# An antibody interface with a flagellar FlbD family protein

The target was a small flagellar FlbD family protein from Eubacteriales. The site comprised several strands and their adjoining loops, where charged and hydrophobic side chains lay close together.

Target sequence: MINLTRLNDIPFTLNCELIEIIEEVPDTVITLVNGKKIFVKESRQNVVTLVKLYKKEVFCQTISGNDE

Starting antibody Fv: VH: EVQLLESGGGLVQPGGSLRLSCAASGFTFSPHGMSWVRQAPGKGLEWVSSINADGSRTYYADSVKGRFTISRDNSKNTLYLQMNSLRAEDTAVYYCARAVQYDYDGEYDDAVWGQGTTVTVSS VL: QAVLTQPASLSASPGASASLTCTLRSGISVGRYDIYWYQQKPGSPPQYLLRYYSDSDKQQGSGVPSRFSGSKDASANAGILLISGLQSEDEADYYCMIWYSSREVFGGGTKLTVL

All structures and binding outcomes here were computed, not measured. Antibody residues carry H: for the heavy chain or L: for the light chain, numbered sequentially along each, while unprefixed residues belong to the target. Each candidate was built on the best design so far and compared with it, and substitutions were carried forward only where stated.

## The loop around Pro26 and Asp27

When H:p.Gly33Lys and H:p.Gln101Gly were introduced, the prediction was far looser binding. H:Gly33 in CDR-H1 had hydrogen-bonded to Asp27 through its backbone, and H:Gln101 in CDR-H3 had rested against Phe39. No reliable bound structure emerged, so the cause remained unclear.

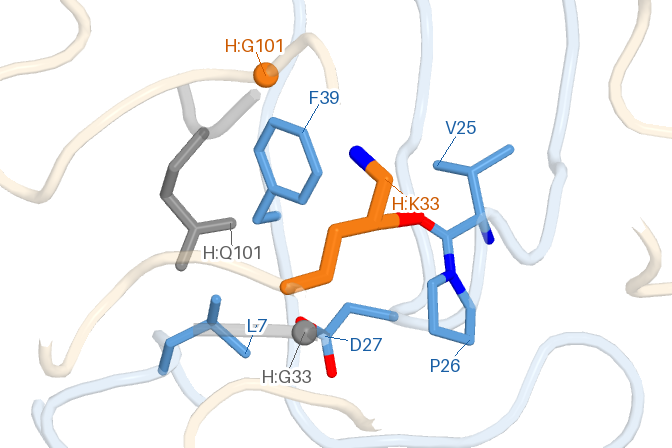
H:p.Gly33Lys and H:p.Gln101Gly near Asp27 and Phe39, with old side chains gray, new ones orange and target residues blue. Dashes in these pictures mark polar contacts in a single prediction; the text goes by what most predictions agree on, which may be fewer bonds.

With H:p.Ala53Ser and L:p.Tyr53Lys introduced, predicted affinity rose sharply, and both were kept. H:Ser53 in CDR-H2 retained the backbone hydrogen bond to Asp27 and added another through its hydroxyl, while L:Lys53 in CDR-L2 only grazed Ile21. Elsewhere, H:Asp103 engaged Arg6 and the Phe39 backbone, and H:Tyr104 moved its backbone bond from Lys36 to Lys37. Neither substitution could be credited alone.

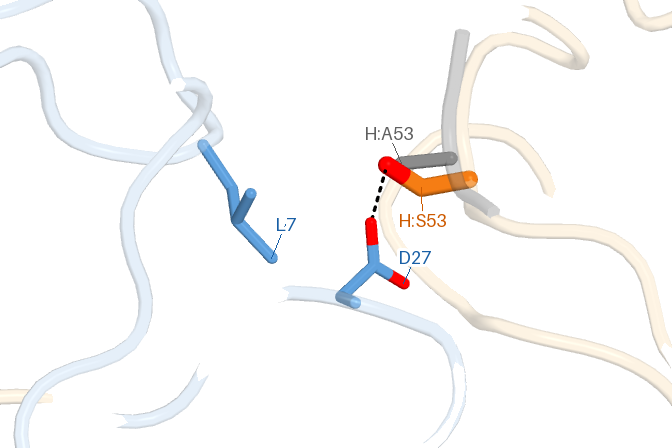
H:p.Ala53Ser beside Leu7 and Asp27.

As modelled, H:p.Ser50Val with H:p.Asn52His made binding weaker. Both CDR-H2 positions still touched Pro26, and the histidine even bonded to its backbone. However, H:Arg57 lost its hydrogen bond to Thr28 and H:Tyr59 let go of Glu24, suggesting that the added bulk displaced useful neighbours.

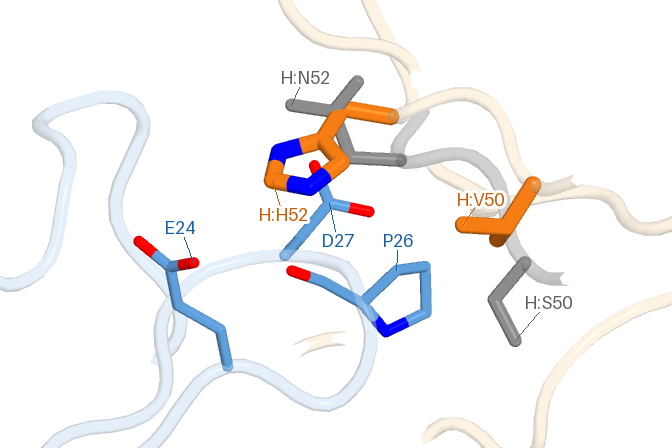
H:p.Asn52His and H:p.Ser50Val with Glu24, Pro26 and Asp27.

The candidate carrying H:p.Pro31Glu was probably indistinguishable from the best design so far in predicted binding. The CDR-H1 proline had skimmed Leu7 and Asp27, whereas glutamate lay against Asn8. Meanwhile H:Asp103 lost its bonds to Arg6 and Phe39, perhaps cancelling the gain.

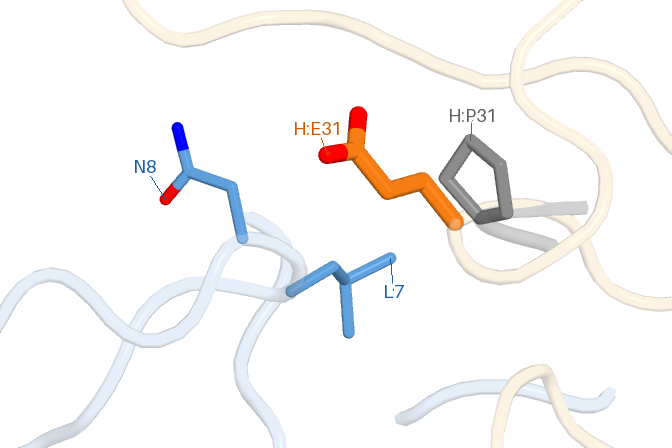
H:p.Pro31Glu beside Leu7 and Asn8.

Introducing H:p.Arg57Thr and H:p.Gln101Glu gave much looser predicted binding. The CDR-H2 arginine had formed a salt bridge with Glu24 and a hydrogen bond to Thr28, which a short, neutral threonine could hardly reproduce. The other substitution put a charge where glutamine had met Phe39. Without a dependable bound model, both explanations stayed tentative.

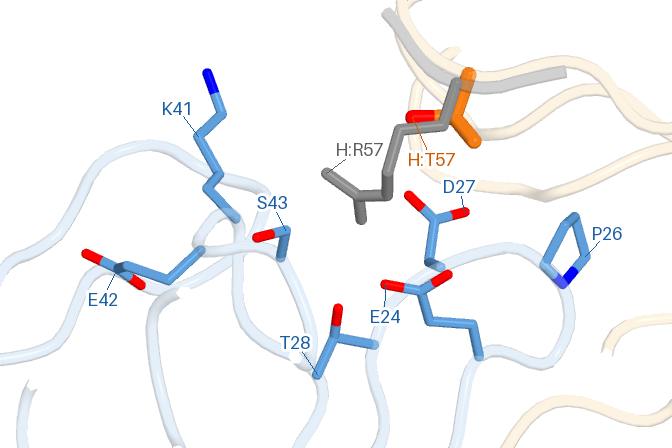
H:p.Arg57Thr near Glu24, Thr28 and Ser43.

With H:p.Asn52Asp and H:p.Tyr59His in place, computed affinity fell. Aspartate set a negative charge beside Asp27, where asparagine had been neutral. Histidine scarcely reached Glu24, giving up the tyrosine's hydrogen bond there and its packing against Pro26. Repulsion, lost contact or both could have been responsible.

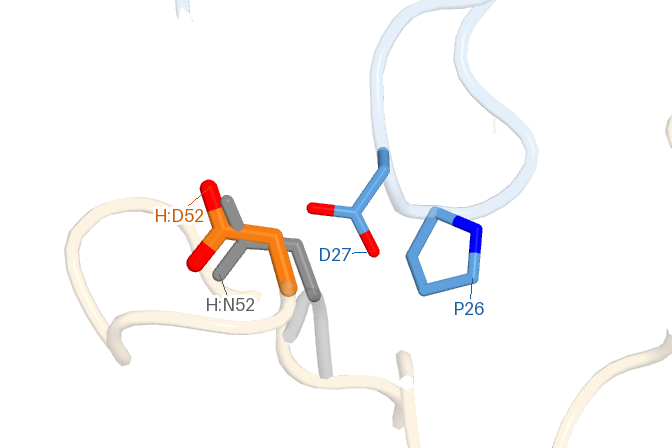
H:p.Asn52Asp beside Pro26 and Asp27.

On the prediction, H:p.Asn52Val with L:p.Trp99Leu made binding far weaker. Valine preserved the contacts with Pro26 and Asp27, but the CDR-L3 leucine reached only Val25, whereas the broad tryptophan ring had also covered Pro26. That lost cover plausibly mattered, although H:Arg57 and H:Tyr59 shed contacts too.

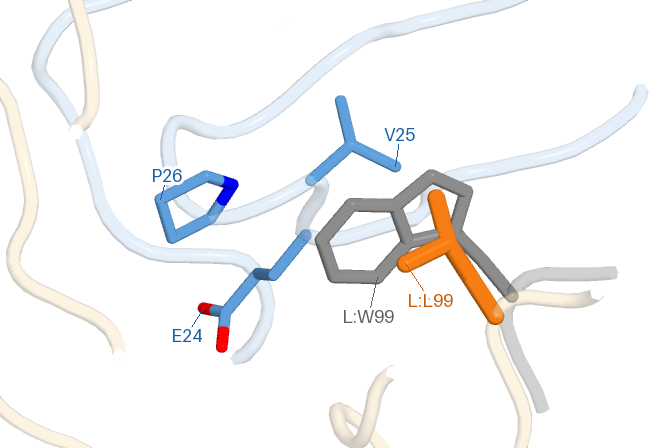
L:p.Trp99Leu with Glu24, Val25 and Pro26.

## The strand face and its borders

The candidate combining H:p.Ser53Asp and H:p.Tyr102Phe was predicted to bind far more loosely than the best design so far. Aspartate gained a salt bridge to Lys41 but confronted Asp27 with a like charge in place of a hydroxyl. In CDR-H3, phenylalanine kept Lys37 and Phe39 but lost Val29. The new bridge apparently could not cover these costs.

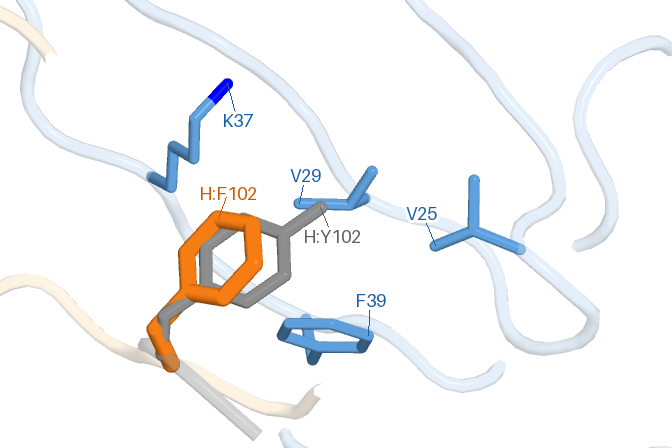
H:p.Tyr102Phe among Val25, Val29, Lys37 and Phe39.

When H:p.Ser50Met and L:p.Asp34Tyr were introduced, much looser binding was predicted. The small serine had sat against Pro26, and the CDR-L1 aspartate had paired with Lys37. Larger side chains may have crowded the interface, but the complex could not be modelled with confidence.

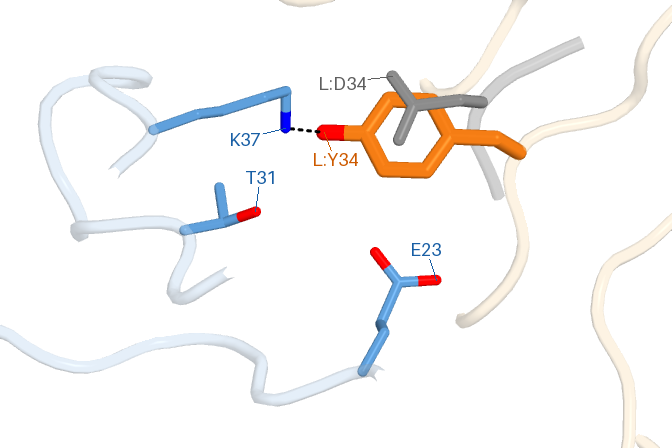
L:p.Asp34Tyr near Glu23, Thr31 and Lys37.

With H:p.Gln101Leu and H:p.Tyr104Ser introduced, predicted affinity rose, and both were carried forward. Leucine offered Phe39 a more hydrophobic partner. Serine gave up the tyrosine's contacts with Arg6 and Ile38, but kept the backbone pairing with Lys37 and added a side-chain hydrogen bond to that backbone. H:Tyr102 also reached Val25, and H:Asp105 formed a salt bridge with Lys36. Either substitution might have improved the fit of CDR-H3.

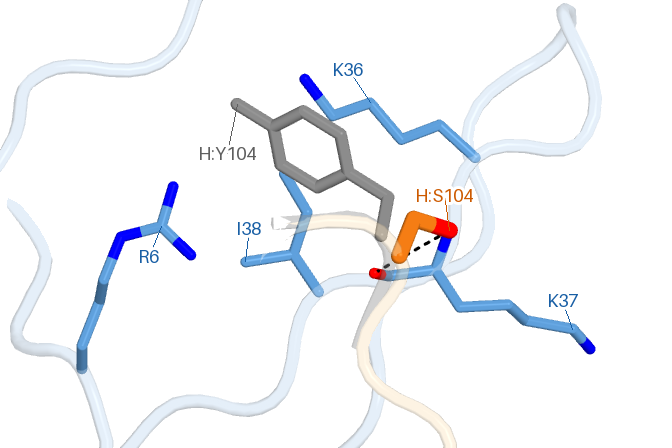
H:p.Tyr104Ser with Arg6, Lys36, Lys37 and Ile38.

As computed, H:p.Ile51Ser with H:p.Ser104Glu made binding far weaker. H:Ser51, like the isoleucine, only brushed Pro26. Glutamate left Lys36 and Lys37 for Arg6 and Asn8, while H:Asp103 lost its bonds to Arg6 and Phe39. Disrupted strand pairing was a likely cause, though removing isoleucine might also have unsettled the antibody itself.

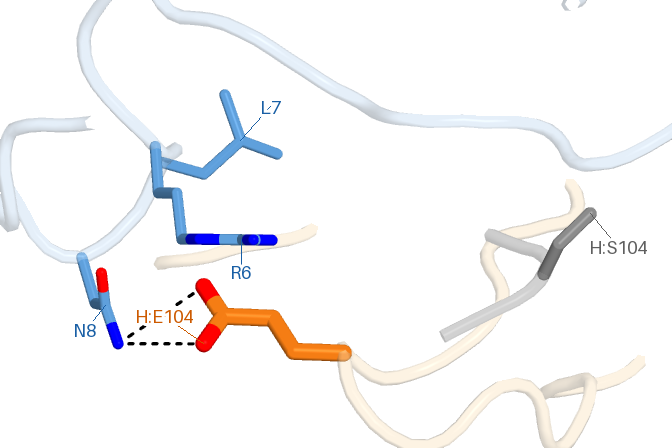
H:p.Ser104Glu near Arg6, Leu7 and Asn8, with the old binder laid onto the new pose.

## The loops facing CDR-H1 and CDR-H2

Tried on the updated background, H:p.Pro31Glu was predicted to bind more tightly than the best design so far, and it was kept. Glutamate again replaced glancing contacts with packing against Asn8, but this time H:Asp103 held its bonds. The value of this substitution thus seemed to depend on the accompanying CDR-H3.

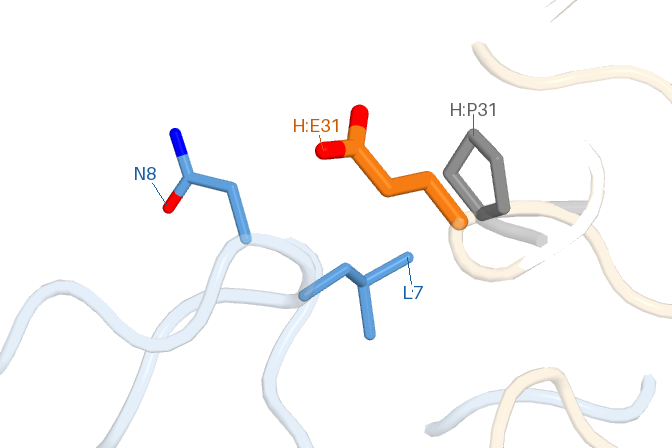
H:p.Pro31Glu with Leu7 and Asn8.

Introducing H:p.Ser53Ala and L:p.Gly31Asp left predicted binding about steady. Alanine lost the hydroxyl bond to Asp27 but retained the backbone one, and the CDR-L1 position made no lasting target contact before or after. The hydroxyl therefore appeared dispensable here, a caution against crediting it with the earlier gain.

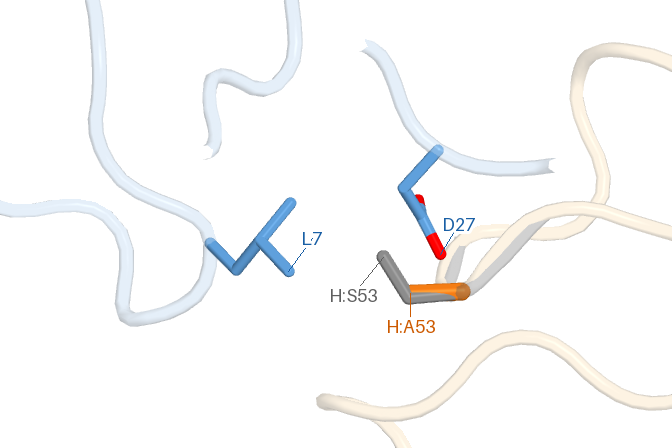
H:p.Ser53Ala beside Leu7 and Asp27.

With H:p.Asn52Arg and H:p.Arg57Thr introduced, modelled affinity fell. H:Arg52 stayed against Asp27 and took over the bonds to Glu24, Thr28 and the Lys41 backbone, while H:Thr57 disengaged. Moving the arginine seemed to compensate only partly, since the Ser43 contact and the packing of H:Tyr59 against Glu24 disappeared.

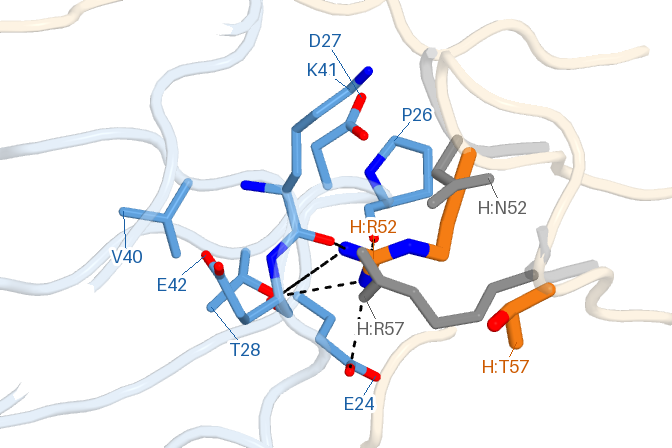
H:p.Asn52Arg and H:p.Arg57Thr near Glu24, Asp27, Thr28 and Lys41.

On the prediction, H:p.Gly33Lys with H:p.Arg57Lys made binding much weaker. No trustworthy complex showed what became of their contacts with Asp27 and Glu24. Both candidates containing H:Lys33 had fared this way, suggesting little room beside Asp27, although neither isolated that substitution.

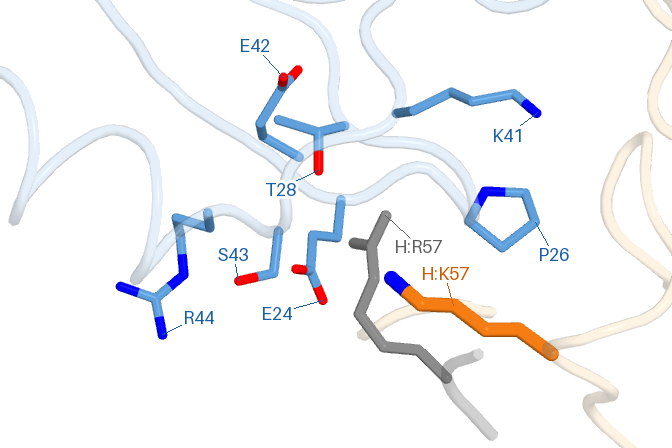
H:p.Arg57Lys near Glu24, Thr28, Lys41 and Ser43.

The candidate with H:p.Ser53Ala and H:p.Leu101Phe was expected to bind far more loosely than the best design so far. Alanine again dropped the hydroxyl bond to Asp27, a loss tolerated earlier, so suspicion fell on phenylalanine. Its ring touched Leu7 as well as Phe39, but H:Tyr102 lost Val25 and H:Asp103 lost its bonds to Arg6 and Phe39, consistent with bulk shifting the loop.

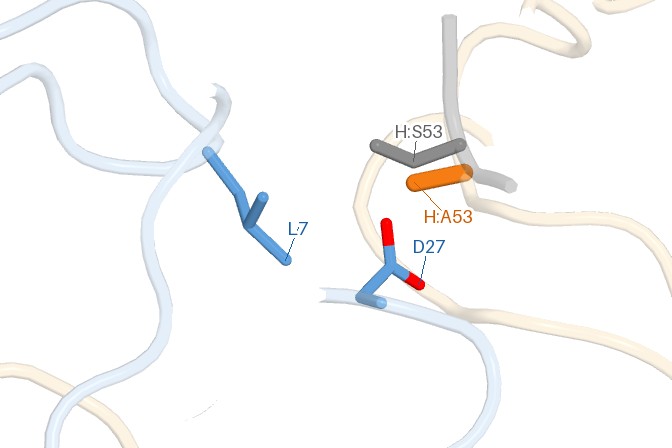
H:p.Ser53Ala with Leu7 and Asp27.

## The surroundings of Lys37

When L:p.Asp34Thr was introduced, computed binding held roughly steady. Threonine surrendered the salt bridge to Lys37 but also removed a negative charge near Glu23, and L:Arg51 and L:Lys53 no longer sat close to the like-charged Lys37. Lost attraction and relieved repulsion may have balanced.

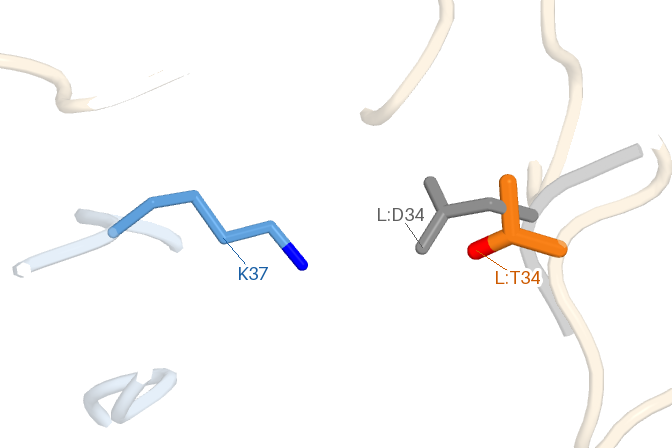
L:p.Asp34Thr beside Lys37.

With H:p.Tyr102Asp and L:p.Ser102Asn introduced, predicted affinity fell. The tyrosine had spanned Val25, Val29, Lys37 and Phe39, whereas aspartate merely grazed Lys37 and Phe39. The CDR-L3 position remained at the fringe of Glu24, so losing the aromatic ring from a largely hydrophobic patch was the likelier cause.

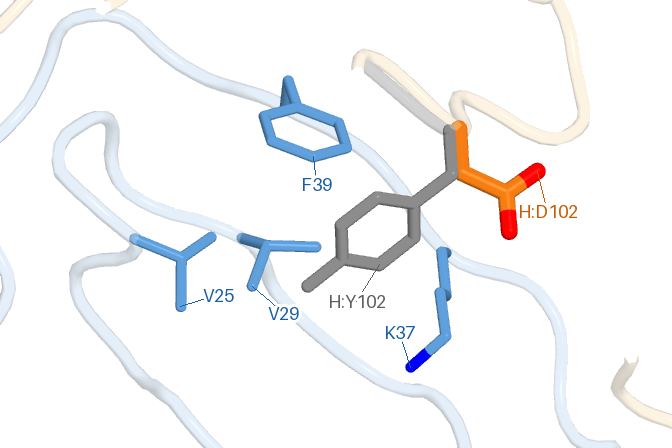
H:p.Tyr102Asp among Val25, Val29, Lys37 and Phe39.

## The whole interface

The best design overall carried H:p.Pro31Glu, H:p.Ala53Ser, H:p.Gln101Leu, H:p.Tyr104Ser and L:p.Tyr53Lys. Its interface was modelled confidently, and it was predicted to bind far better than the start.

Final sequence: VH: EVQLLESGGGLVQPGGSLRLSCAASGFTFSEHGMSWVRQAPGKGLEWVSSINSDGSRTYYADSVKGRFTISRDNSKNTLYLQMNSLRAEDTAVYYCARAVLYDSDGEYDDAVWGQGTTVTVSS VL: QAVLTQPASLSASPGASASLTCTLRSGISVGRYDIYWYQQKPGSPPQYLLRYKSDSDKQQGSGVPSRFSGSKDASANAGILLISGLQSEDEADYYCMIWYSSREVFGGGTKLTVL

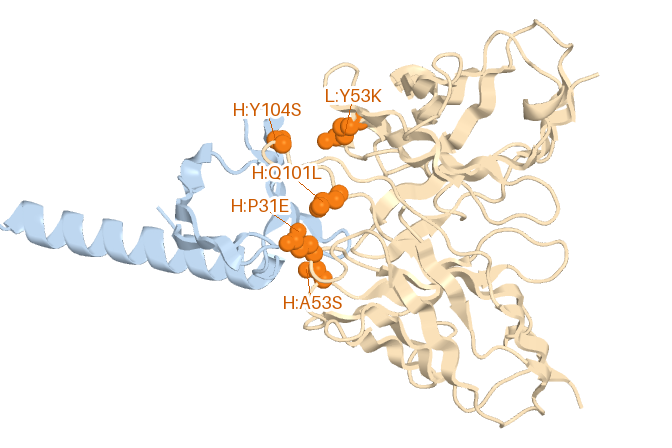
The final complex, with the target pale blue, the binder pale orange and side chains that differ from the start as orange spheres.

Around the acidic stretch from Glu24 to Asp27, the predictions favored small residues at H:Gly33 and H:Ser50, neutral H:Asn52, and H:Ser53 or its alanine counterpart. H:Arg57 supplied a long, positive partner for Glu24, while the aromatic H:Tyr59 and L:Trp99 covered Pro26.

Along the strands, they favored a medium-sized hydrophobic residue at H:Leu101, an aromatic ring at H:Tyr102, and H:Ser104 paired with the Lys37 backbone. Acidic H:Asp103 and H:Asp105 complemented Arg6 and Lys36, and H:Glu31 helped beside Asn8 when the CDR-H3 contacts survived.

The predictions disfavored extra negative charge beside Asp27, bulk at the small positions or in place of H:Leu101, and removal of the arginine or aromatic contacts. Most of these preferences were inferred from paired substitutions, so they described combinations more securely than single residues.